Scientist: The target is a HEPN domain-containing protein from unclassified Anaerolineae, possibly just one domain of it, and the binder is an antibody Fv.

Target: MINIEKHVAYWRDTATKDLQFAERLINRDQEIAYGLFFVHLSLEKAIKAHVCKQTKQIPPRIHNLLALAKLGEVGLSQEQRDYCTKMNLYNIEGRYPDMYFPQPSLEKAQEYLATAKEMITWLLNQL

Starting design: VH: QVQLQQSGAELMKPGASVKISCKATGYTFTDYTIAWVKQRPGHGLEWIGEIDPEDGVTNYNEKFKGKATFTADTSSNTAYMQLSSLTSEDSAVYYCARITIRDPEENYWGQGTTLTVSS VL: DIQMTQTTSSLSASLGDRVTISCRASQDRVFMLNWYQQKPDGTVKLLIYYASRLASGVPSRFSGSGSGTDYSLTISNLEQEDIATYFCQQANRLPFTFGGGTKLEIK

Structure prediction before any mutation:
């Protein structure tokens, strides 16, 4: 028997912790690749909290933010959808982040982080 | 609940081959890689490598290339590790495990399989 | 390969003590660092991940800290059930590597 409230709390809480970790990696350590991986992961978990609440099931192992938002019936604006599409590039199928793409500048990574903070706050306030 | 159930202890002679199984239950088998880990007294834990059951892609620790071979059977949700040309150095406890960087709280270990290689 | 070193192979302490187990990496900023507990029966359990994050269900008397090359696991208010071997493990790069383990005994 699945305890939905416990699972929603898990996704919400770990999304928050992963975002804090991403901020430290980007701002303090300038570990851009891992930082953006955790930005994407935090968004994924925030949306998985919605999927869990909406479906009353453990969310499927999907990493595409738009697909998850659809499953969780999260109404994204066009701007939010465009952002999620861009952030999907930093999901690297369980591989090591520094192996797959040219890193954006620190300034660009900080912009992505700031947008993620806004979006995650918006997502979690709706739970 | 997630469970990785390993095959039982093996007693083998030098030069033989052995195949250890790891049956997964409680989750979608193809969603996670299965890692294999060797534990000997005095040598600690050694990551042997991993297999992705979805596409069969493997990563081996260079130390174990030629010694270990991984396979996965998605019809039975079972991962296998074959160890070839056994020597006494292969006597150890072997674990299968889900070890991931994405969701570490979803890491689970099998109960271990003891392999004894003696003449 | 990233070498992980636990220089203390065994450690004896009394119930209620605070113990610290050290782990050193051969490379800087090994922030993808896990701590595992292996009970005498061989059961392995994740305690800490990302160097300092406590896994769900793990008692709060366990904590992880460290940065750069030096990491530690601290157990406050030691209990009988904490008799185990503790391993650090880095997940920054393949191959994953483990420390040699620190066996904790209650005297």
């Amino acid at each position: 028997m699945i305890n939905i409230e416990k699972h929603v709390a898990y996704w919400r809480d770990t999304a928050t912790k992963d975002l804090q970790f991403a901020e430290r990696l980007i701002n303090r350590d300038q570990e851009i690749a891992y930082g953006l991986f955790f930005v994407h992961l935090s968004l994924e978990k925030a949306i998985k909290a919605h999927v869990c609440k909406q479906t009353k099931q453990i969310p499927p192992r999907i990493h595409n933010l738009l697909a998850l938002a659809k499953l969780g019936e999260v109404g994204l604006s066009q701007e939010q959808r465009d952002y999620c599409t861009k952030m999907n590039l930093y999901n690297i199928e369980g591989r090591y982040p520094d192996m797959y793409f040219p890193q954006p500048s620190l300034e660009k990574a900080q912009e992505y982080l700031a947008t993620a903070k806004e979006m995650i706050t918006w997502l979690l306030n709706q739970l | 609940q997630v469970q990785l159930q390993q095959s039982g202890a093996e007693l083998m002679k030098p030069g033989a081959s052995v195949k250890i199984s790891c049956k997964a239950t409680g989750y979608t088998f193809t969603d996670y890689t299965i890692a294999w880990v060797k534990q000997r007294p005095g040598h600690g834990l050694e990551w042997i490598g991993e297999i992705d059951p979805e596409d069969g892609v493997t990563n081996y620790n260079e130390k174990f290339k030629g010694k270990a071979t991984f396979t996965a059977d998605t019809s039975s949700n079972t991962a296998y590790m074959q160890l070839s040309s056994l020597t006494s150095e292969d006597s150890a406890v072997y674990y299968c495990a889900r070890i991931t960087i994405r969701d570490p709280e979803e890491n689970y270990w099998g109960q271990g399989t003891t392999l004894t290689v003696s003449s | 390969d990233i070498q992980m070193t636990q220089t203390t192979s065994s450690l004896s302490a009394s119930l209620g003590d605070r113990v610290t187990i050290s782990c050193r990496a051969s490379q800087d900023r090994v922030f993808m660092l896990n701590w595992y507990q292996q009970k005498p029966d061989g059961t392995v359990k994740l305690l800490i991940y990302y160097a300092s994050r406590l896994a769900s269900g793990v008692p709060s008397r366990f904590s992880g800290s460290g940065s750069g090359t030096d990491y530690s696991l601290t157990i406050s208010n030691l209990e009988q059930e904490d008799i185990a071997t503790y391993f650090c493990q880095q997940a920054n790069r393949l191959p994953f590597t483990f420390g040699g383990g620190t066996k904790l005994e209650i005297k």

How does it sit?

Colleague: Numbering each chain sequentially, VL covers the target's F21, L25, Y34, F38 and Y96, with salt bridges to D18, E31 and D98. VH meets the target's R61 through CDR-H1 and reaches F37 and E44 through CDR-H3. All structures and outcomes here are computed, not measured.

Scientist: What does VH Y32M/R102T do?

Colleague: Y32 rests against the target's R61. R102 contacts the target's F37 and H63, forms a salt bridge with E44 and hydrogen-bonds to N91, though it lies near the positive R61. This design ranks lower. Methionine only grazes R61 and threonine touches just L41, so either loss could matter.

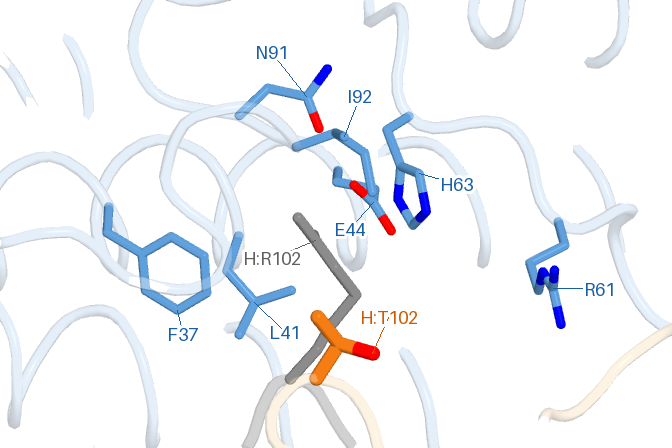
VH R102T near the target's F37, E44 and R61, with the old side chain gray, the new one orange and target residues blue. Dashes in these pictures mark polar contacts in a single prediction; the discussion ignores those that don't recur across predictions.

Scientist: And VH D31N/R102H with VL A91V?

Colleague: Besides R102, this changes D31, which touches the target's R61 and shares a backbone hydrogen bond with it, and A91, which brushes the target's Y34 and Y96. It is a far poorer predicted binder. The Fv shifts, N31 hardly reaches R61, and histidine has no bridge to E44. A loosened hold on R61 may contribute.

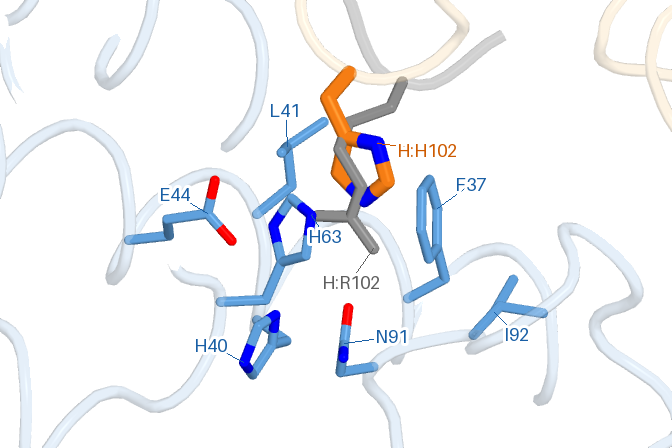
VH R102H beside the target's L41, E44 and H63.

Scientist: What about VH D31Y/R102H with VL F31H?

Colleague: The same VH sites change, along with VL F31, which nestles among the target's F21, L25, E31 and Y34. Predicted affinity falls sharply. Tyrosine keeps the bond to R61, but the E44 bridge goes and VL H31 misses F21. A polar ring probably suits that greasy patch less well.

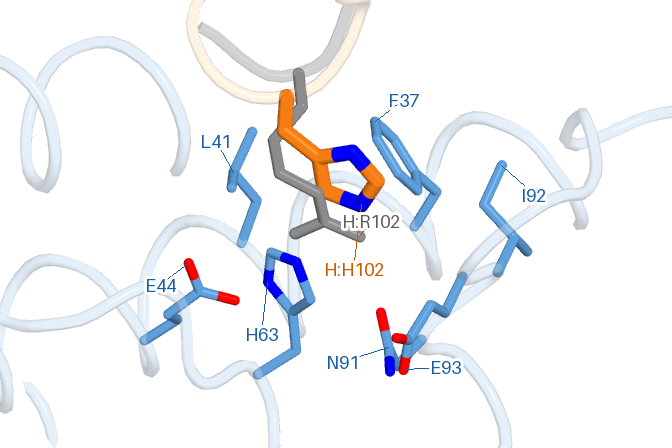
VH R102H among the target's F37, L41 and H63.

Scientist: How does VL R29K/A91V fare?

Colleague: R29 forms a salt bridge with the target's E31, and A91 makes only glancing contact. The ranking is essentially unchanged, so the parent stays. Lysine touches E31 without the bridge, and valine skims Y34, suggesting some tolerance at both sites.

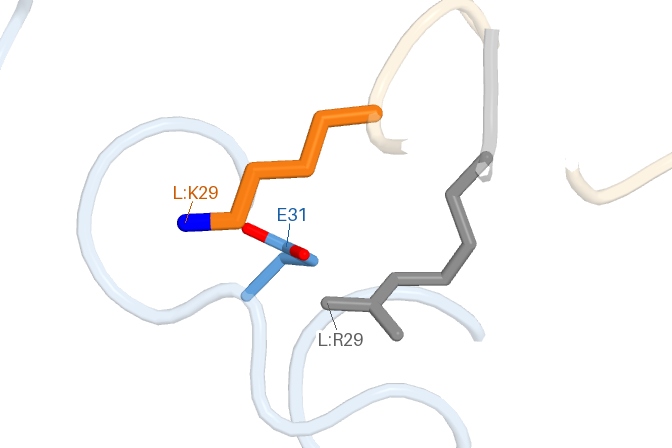
VL R29K next to the target's E31.

Scientist: Take VH D31L with VL R53K/L94Y.

Colleague: D31 holds the target's R61, R53 pairs with its D18 and bonds to its K17 backbone, and L94 leans on its Y96. By the model, this is far less likely to bind. No reliable placement emerges, so contacts cannot explain why.

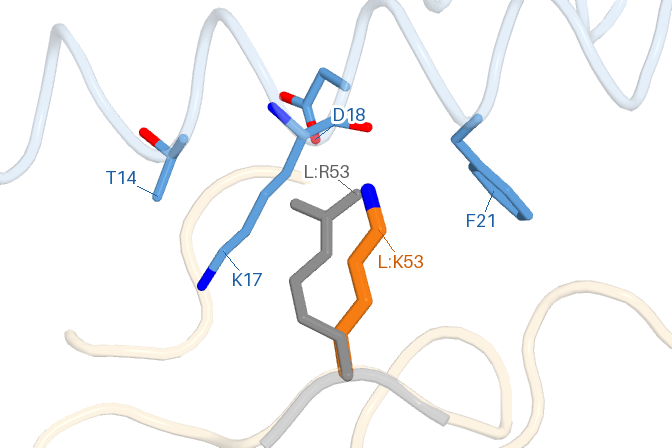
VL R53K laid onto the parent's pose, near the target's K17 and D18.

Scientist: And VH R102K with VL F31L/L94R?

Colleague: These residues meet the target's E44, F21 patch and Y96, respectively. The design ranks far lower. Lysine preserves the E44 bridge and N91 bond, but VL L31 retains only Y34, and R94 scarcely reaches Y96. Lost hydrophobic contact on the VL side is the likelier cause.

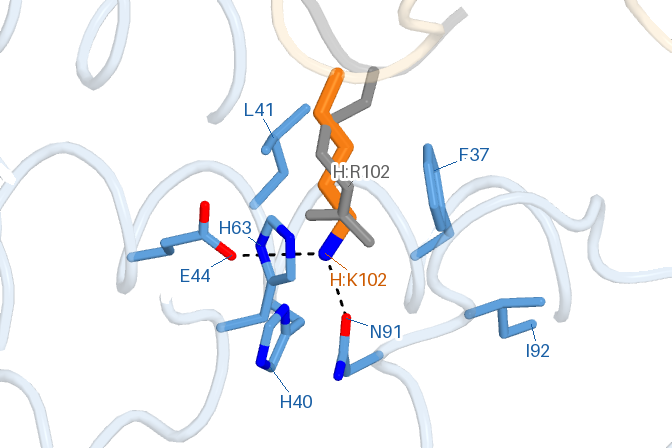
VH R102K with the target's F37, E44 and N91.

Scientist: What of VH D31Y with VL Y49Q/N92F?

Colleague: D31 sits at the target's R61, framework Y49 has no lasting target contact, and N92 makes a backbone hydrogen bond with the target's Y34. Predicted affinity drops steeply. The complex is too uncertain to blame any one mutation.

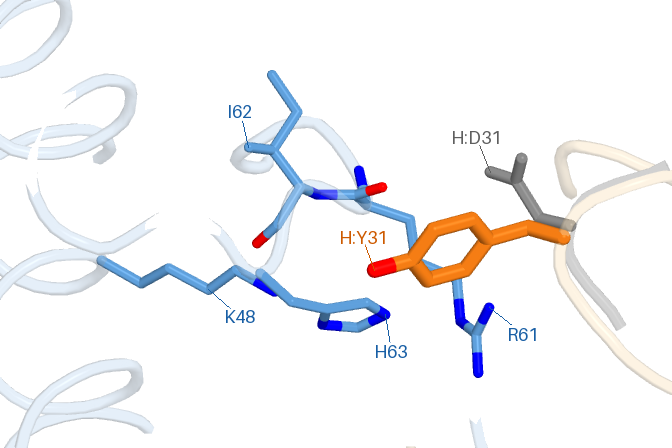
VH D31Y laid onto the parent's pose, near the target's R61 and H63.

Scientist: Suppose we take VH D31I/R102I with VL R93M.

Colleague: D31 touches the target's R61, while R102 and R93 bridge to its E44 and D98. This is a much poorer predicted binder, with no dependable pose. Replacing so much charge with hydrophobic side chains may leave polar partners unsatisfied.

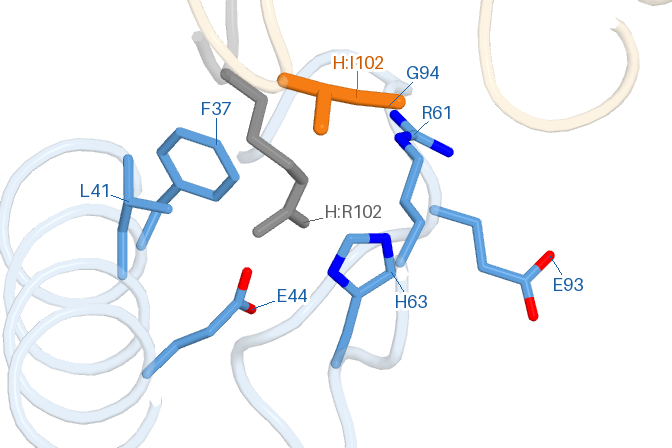
VH R102I laid onto the parent's pose, near the target's F37, E44 and R61.

Scientist: What happens with VL Y49E/Y50W?

Colleague: Y49 makes no stable contact, while Y50 lies against the target's F21 and F38. The design ranks much lower. Tryptophan touches the same rings and glutamate stays off the target, so the contacts leave this unexplained.

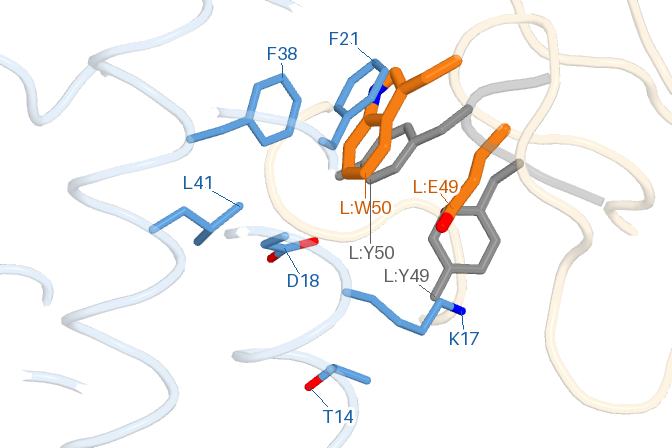
VL Y49E/Y50W near the target's D18, F21 and F38.

Scientist: And VH R102D/D103E with VL N92V?

Colleague: R102 bridges to the target's E44 but neighbours its R61, D103 just brushes its K45, and N92 bonds to its Y34. Predicted affinity rises, and this becomes the parent. D102 now pairs with R61, and the longer E103 reaches both K48 and R61, while valine keeps the backbone bond. Matching those positive residues probably outweighs having both acids near E44, though no mutation is isolated.

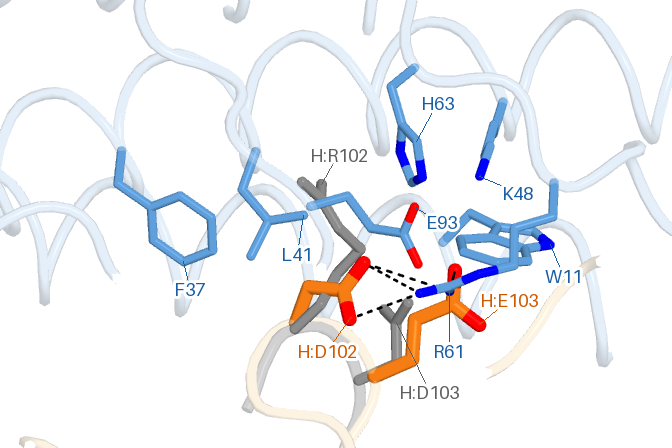
VH R102D/D103E among the target's L41, K48 and R61.

Scientist: From that parent, what does VH Y32T with VL R29K/F31L do?

Colleague: Y32 touches the target's R61, R29 its D29 and E31, and F31 its F21 patch. The model finds binding much less likely. Threonine still meets R61 and lysine bridges to E31, but leucine retains only L25, and VL V92 loses its bond to Y34. Again, leucine seems unable to span what phenylalanine covers.

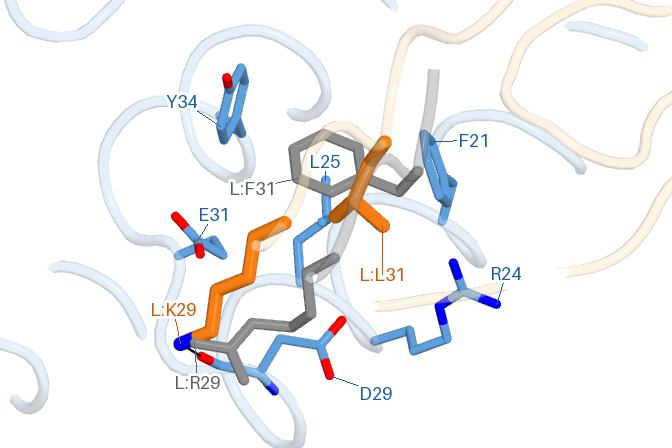
VL R29K/F31L beside the target's F21, L25, E31 and Y34.

Scientist: How about VH Y32L with VL R53W?

Colleague: Y32 lies on the target's R61, and R53 touches its K17 and pairs with D18. This ranks far below the parent. Tryptophan contacts K17 and F21 but cannot bridge to D18. The Fv moves, and R61 trades VH D31 and D102 for other partners. Either mutation could drive that rearrangement.

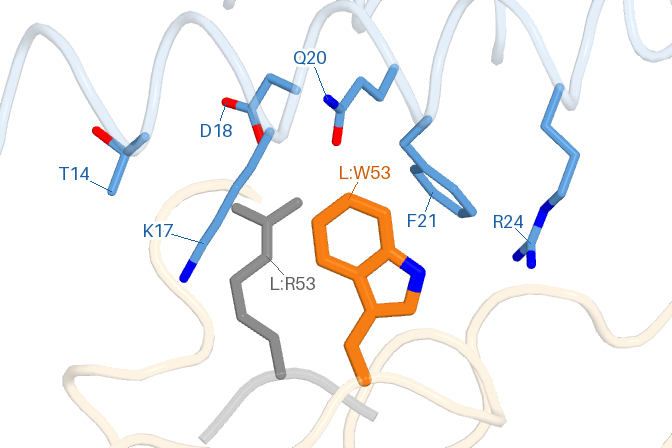
VL R53W near the target's K17, D18 and F21.

Scientist: And VH D102N with VL R29S/R53H?

Colleague: The old residues form salt bridges with the target's R61, E31 and D18, respectively. The result is a far poorer predicted binder. Its placement is unresolved, but removing those charges together is a plausible cause.

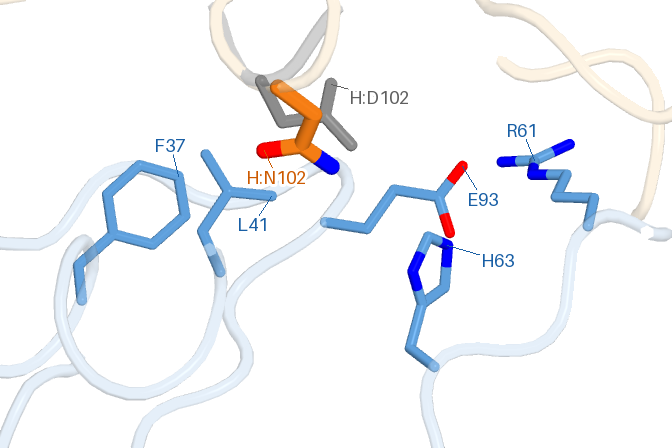
VH D102N with the target's F37, L41 and R61.

Scientist: What about VH Y32W with VL V92N?

Colleague: Y32 rests on the target's R61, and V92 has the backbone bond to its Y34. This design ranks higher and becomes the parent. Both contacts persist, VH E103 gains the target's W11, and VL R53 regains the K17 backbone. Tryptophan's broader ring may suit arginine's flat, charged end, but the restored asparagine could also contribute.

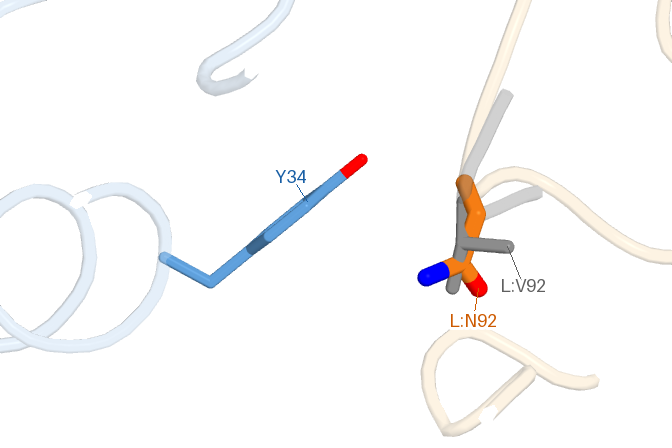
VL V92N next to the target's Y34.

Scientist: Then VH D102H/E103D with VL L94F?

Colleague: D102 pairs with the target's R61, E103 with its K48 and R61, and L94 touches its Y96. Predicted affinity falls a long way. Histidine contacts several residues, including F37 and H63, the shorter aspartate bonds to Y10, and phenylalanine keeps Y96. Those salt bridges vanish, however, which probably explains the drop.

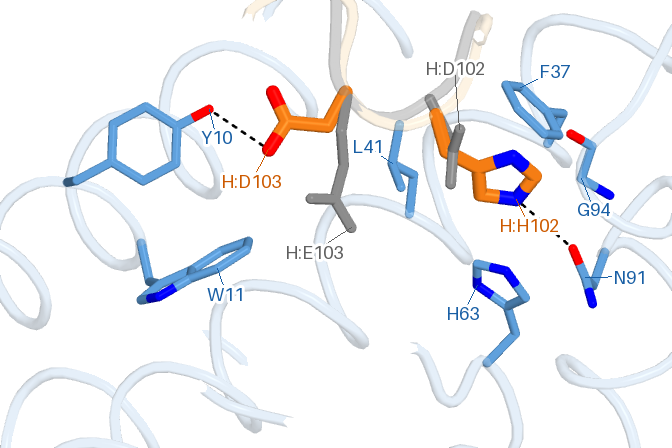
VH D102H/E103D among the target's Y10, F37 and H63.

Scientist: And VH W32Q with VL Y50V?

Colleague: W32 covers the target's R61, and Y50 its F21 and F38. By the model, binding is far less likely. There is no trustworthy pose to inspect, though both mutations remove an aromatic surface from the interface.

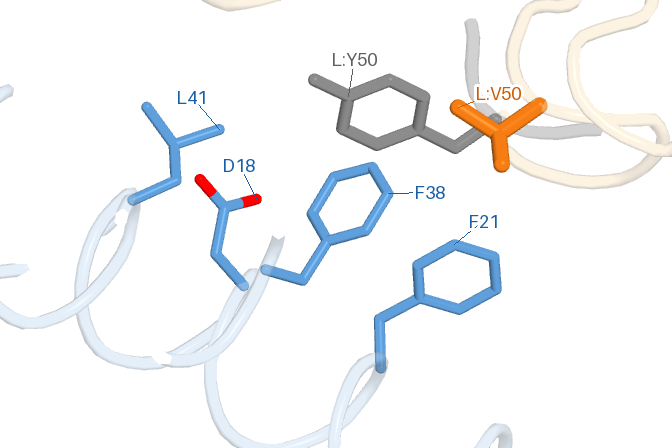
VL Y50V near the target's F21 and F38.

Scientist: Which design comes out best overall?

Colleague: The one carrying VH Y32W/R102D/D103E, with VL back to its starting sequence. It ranks far above the start, and its predicted interface is confident.

Final design: VH: QVQLQQSGAELMKPGASVKISCKATGYTFTDWTIAWVKQRPGHGLEWIGEIDPEDGVTNYNEKFKGKATFTADTSSNTAYMQLSSLTSEDSAVYYCARITIDEPEENYWGQGTTLTVSS VL: DIQMTQTTSSLSASLGDRVTISCRASQDRVFMLNWYQQKPDGTVKLLIYYASRLASGVPSRFSGSGSGTDYSLTISNLEQEDIATYFCQQANRLPFTFGGGTKLEIK

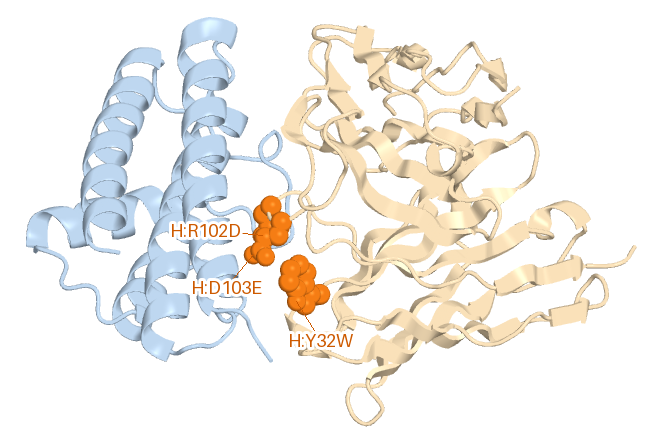
The whole final complex, with the target pale blue, the binder pale orange and side chains that differ from the start as orange spheres.

Scientist: So what does this target want from a binder?

Colleague: The predictions favor acids facing the target's R61 and K48: aspartate at VH 102 and the longer glutamate at VH 103, with VH D31 and an aromatic VH 32 also against R61. In VL, they favor F31 and Y50 over the target's F21, Y34 and F38 patch, L94 and F96 against its Y96, and R53 and R93 opposite its D18 and D98. VL 29 appears to accept arginine or lysine, and the backbone bond at VL 92 survives with asparagine or valine.

The predictions argue against shrinking those aromatics, removing the paired charges, or assuming that a bigger ring helps everywhere. Since every design combines mutations, these single-position preferences remain inferences.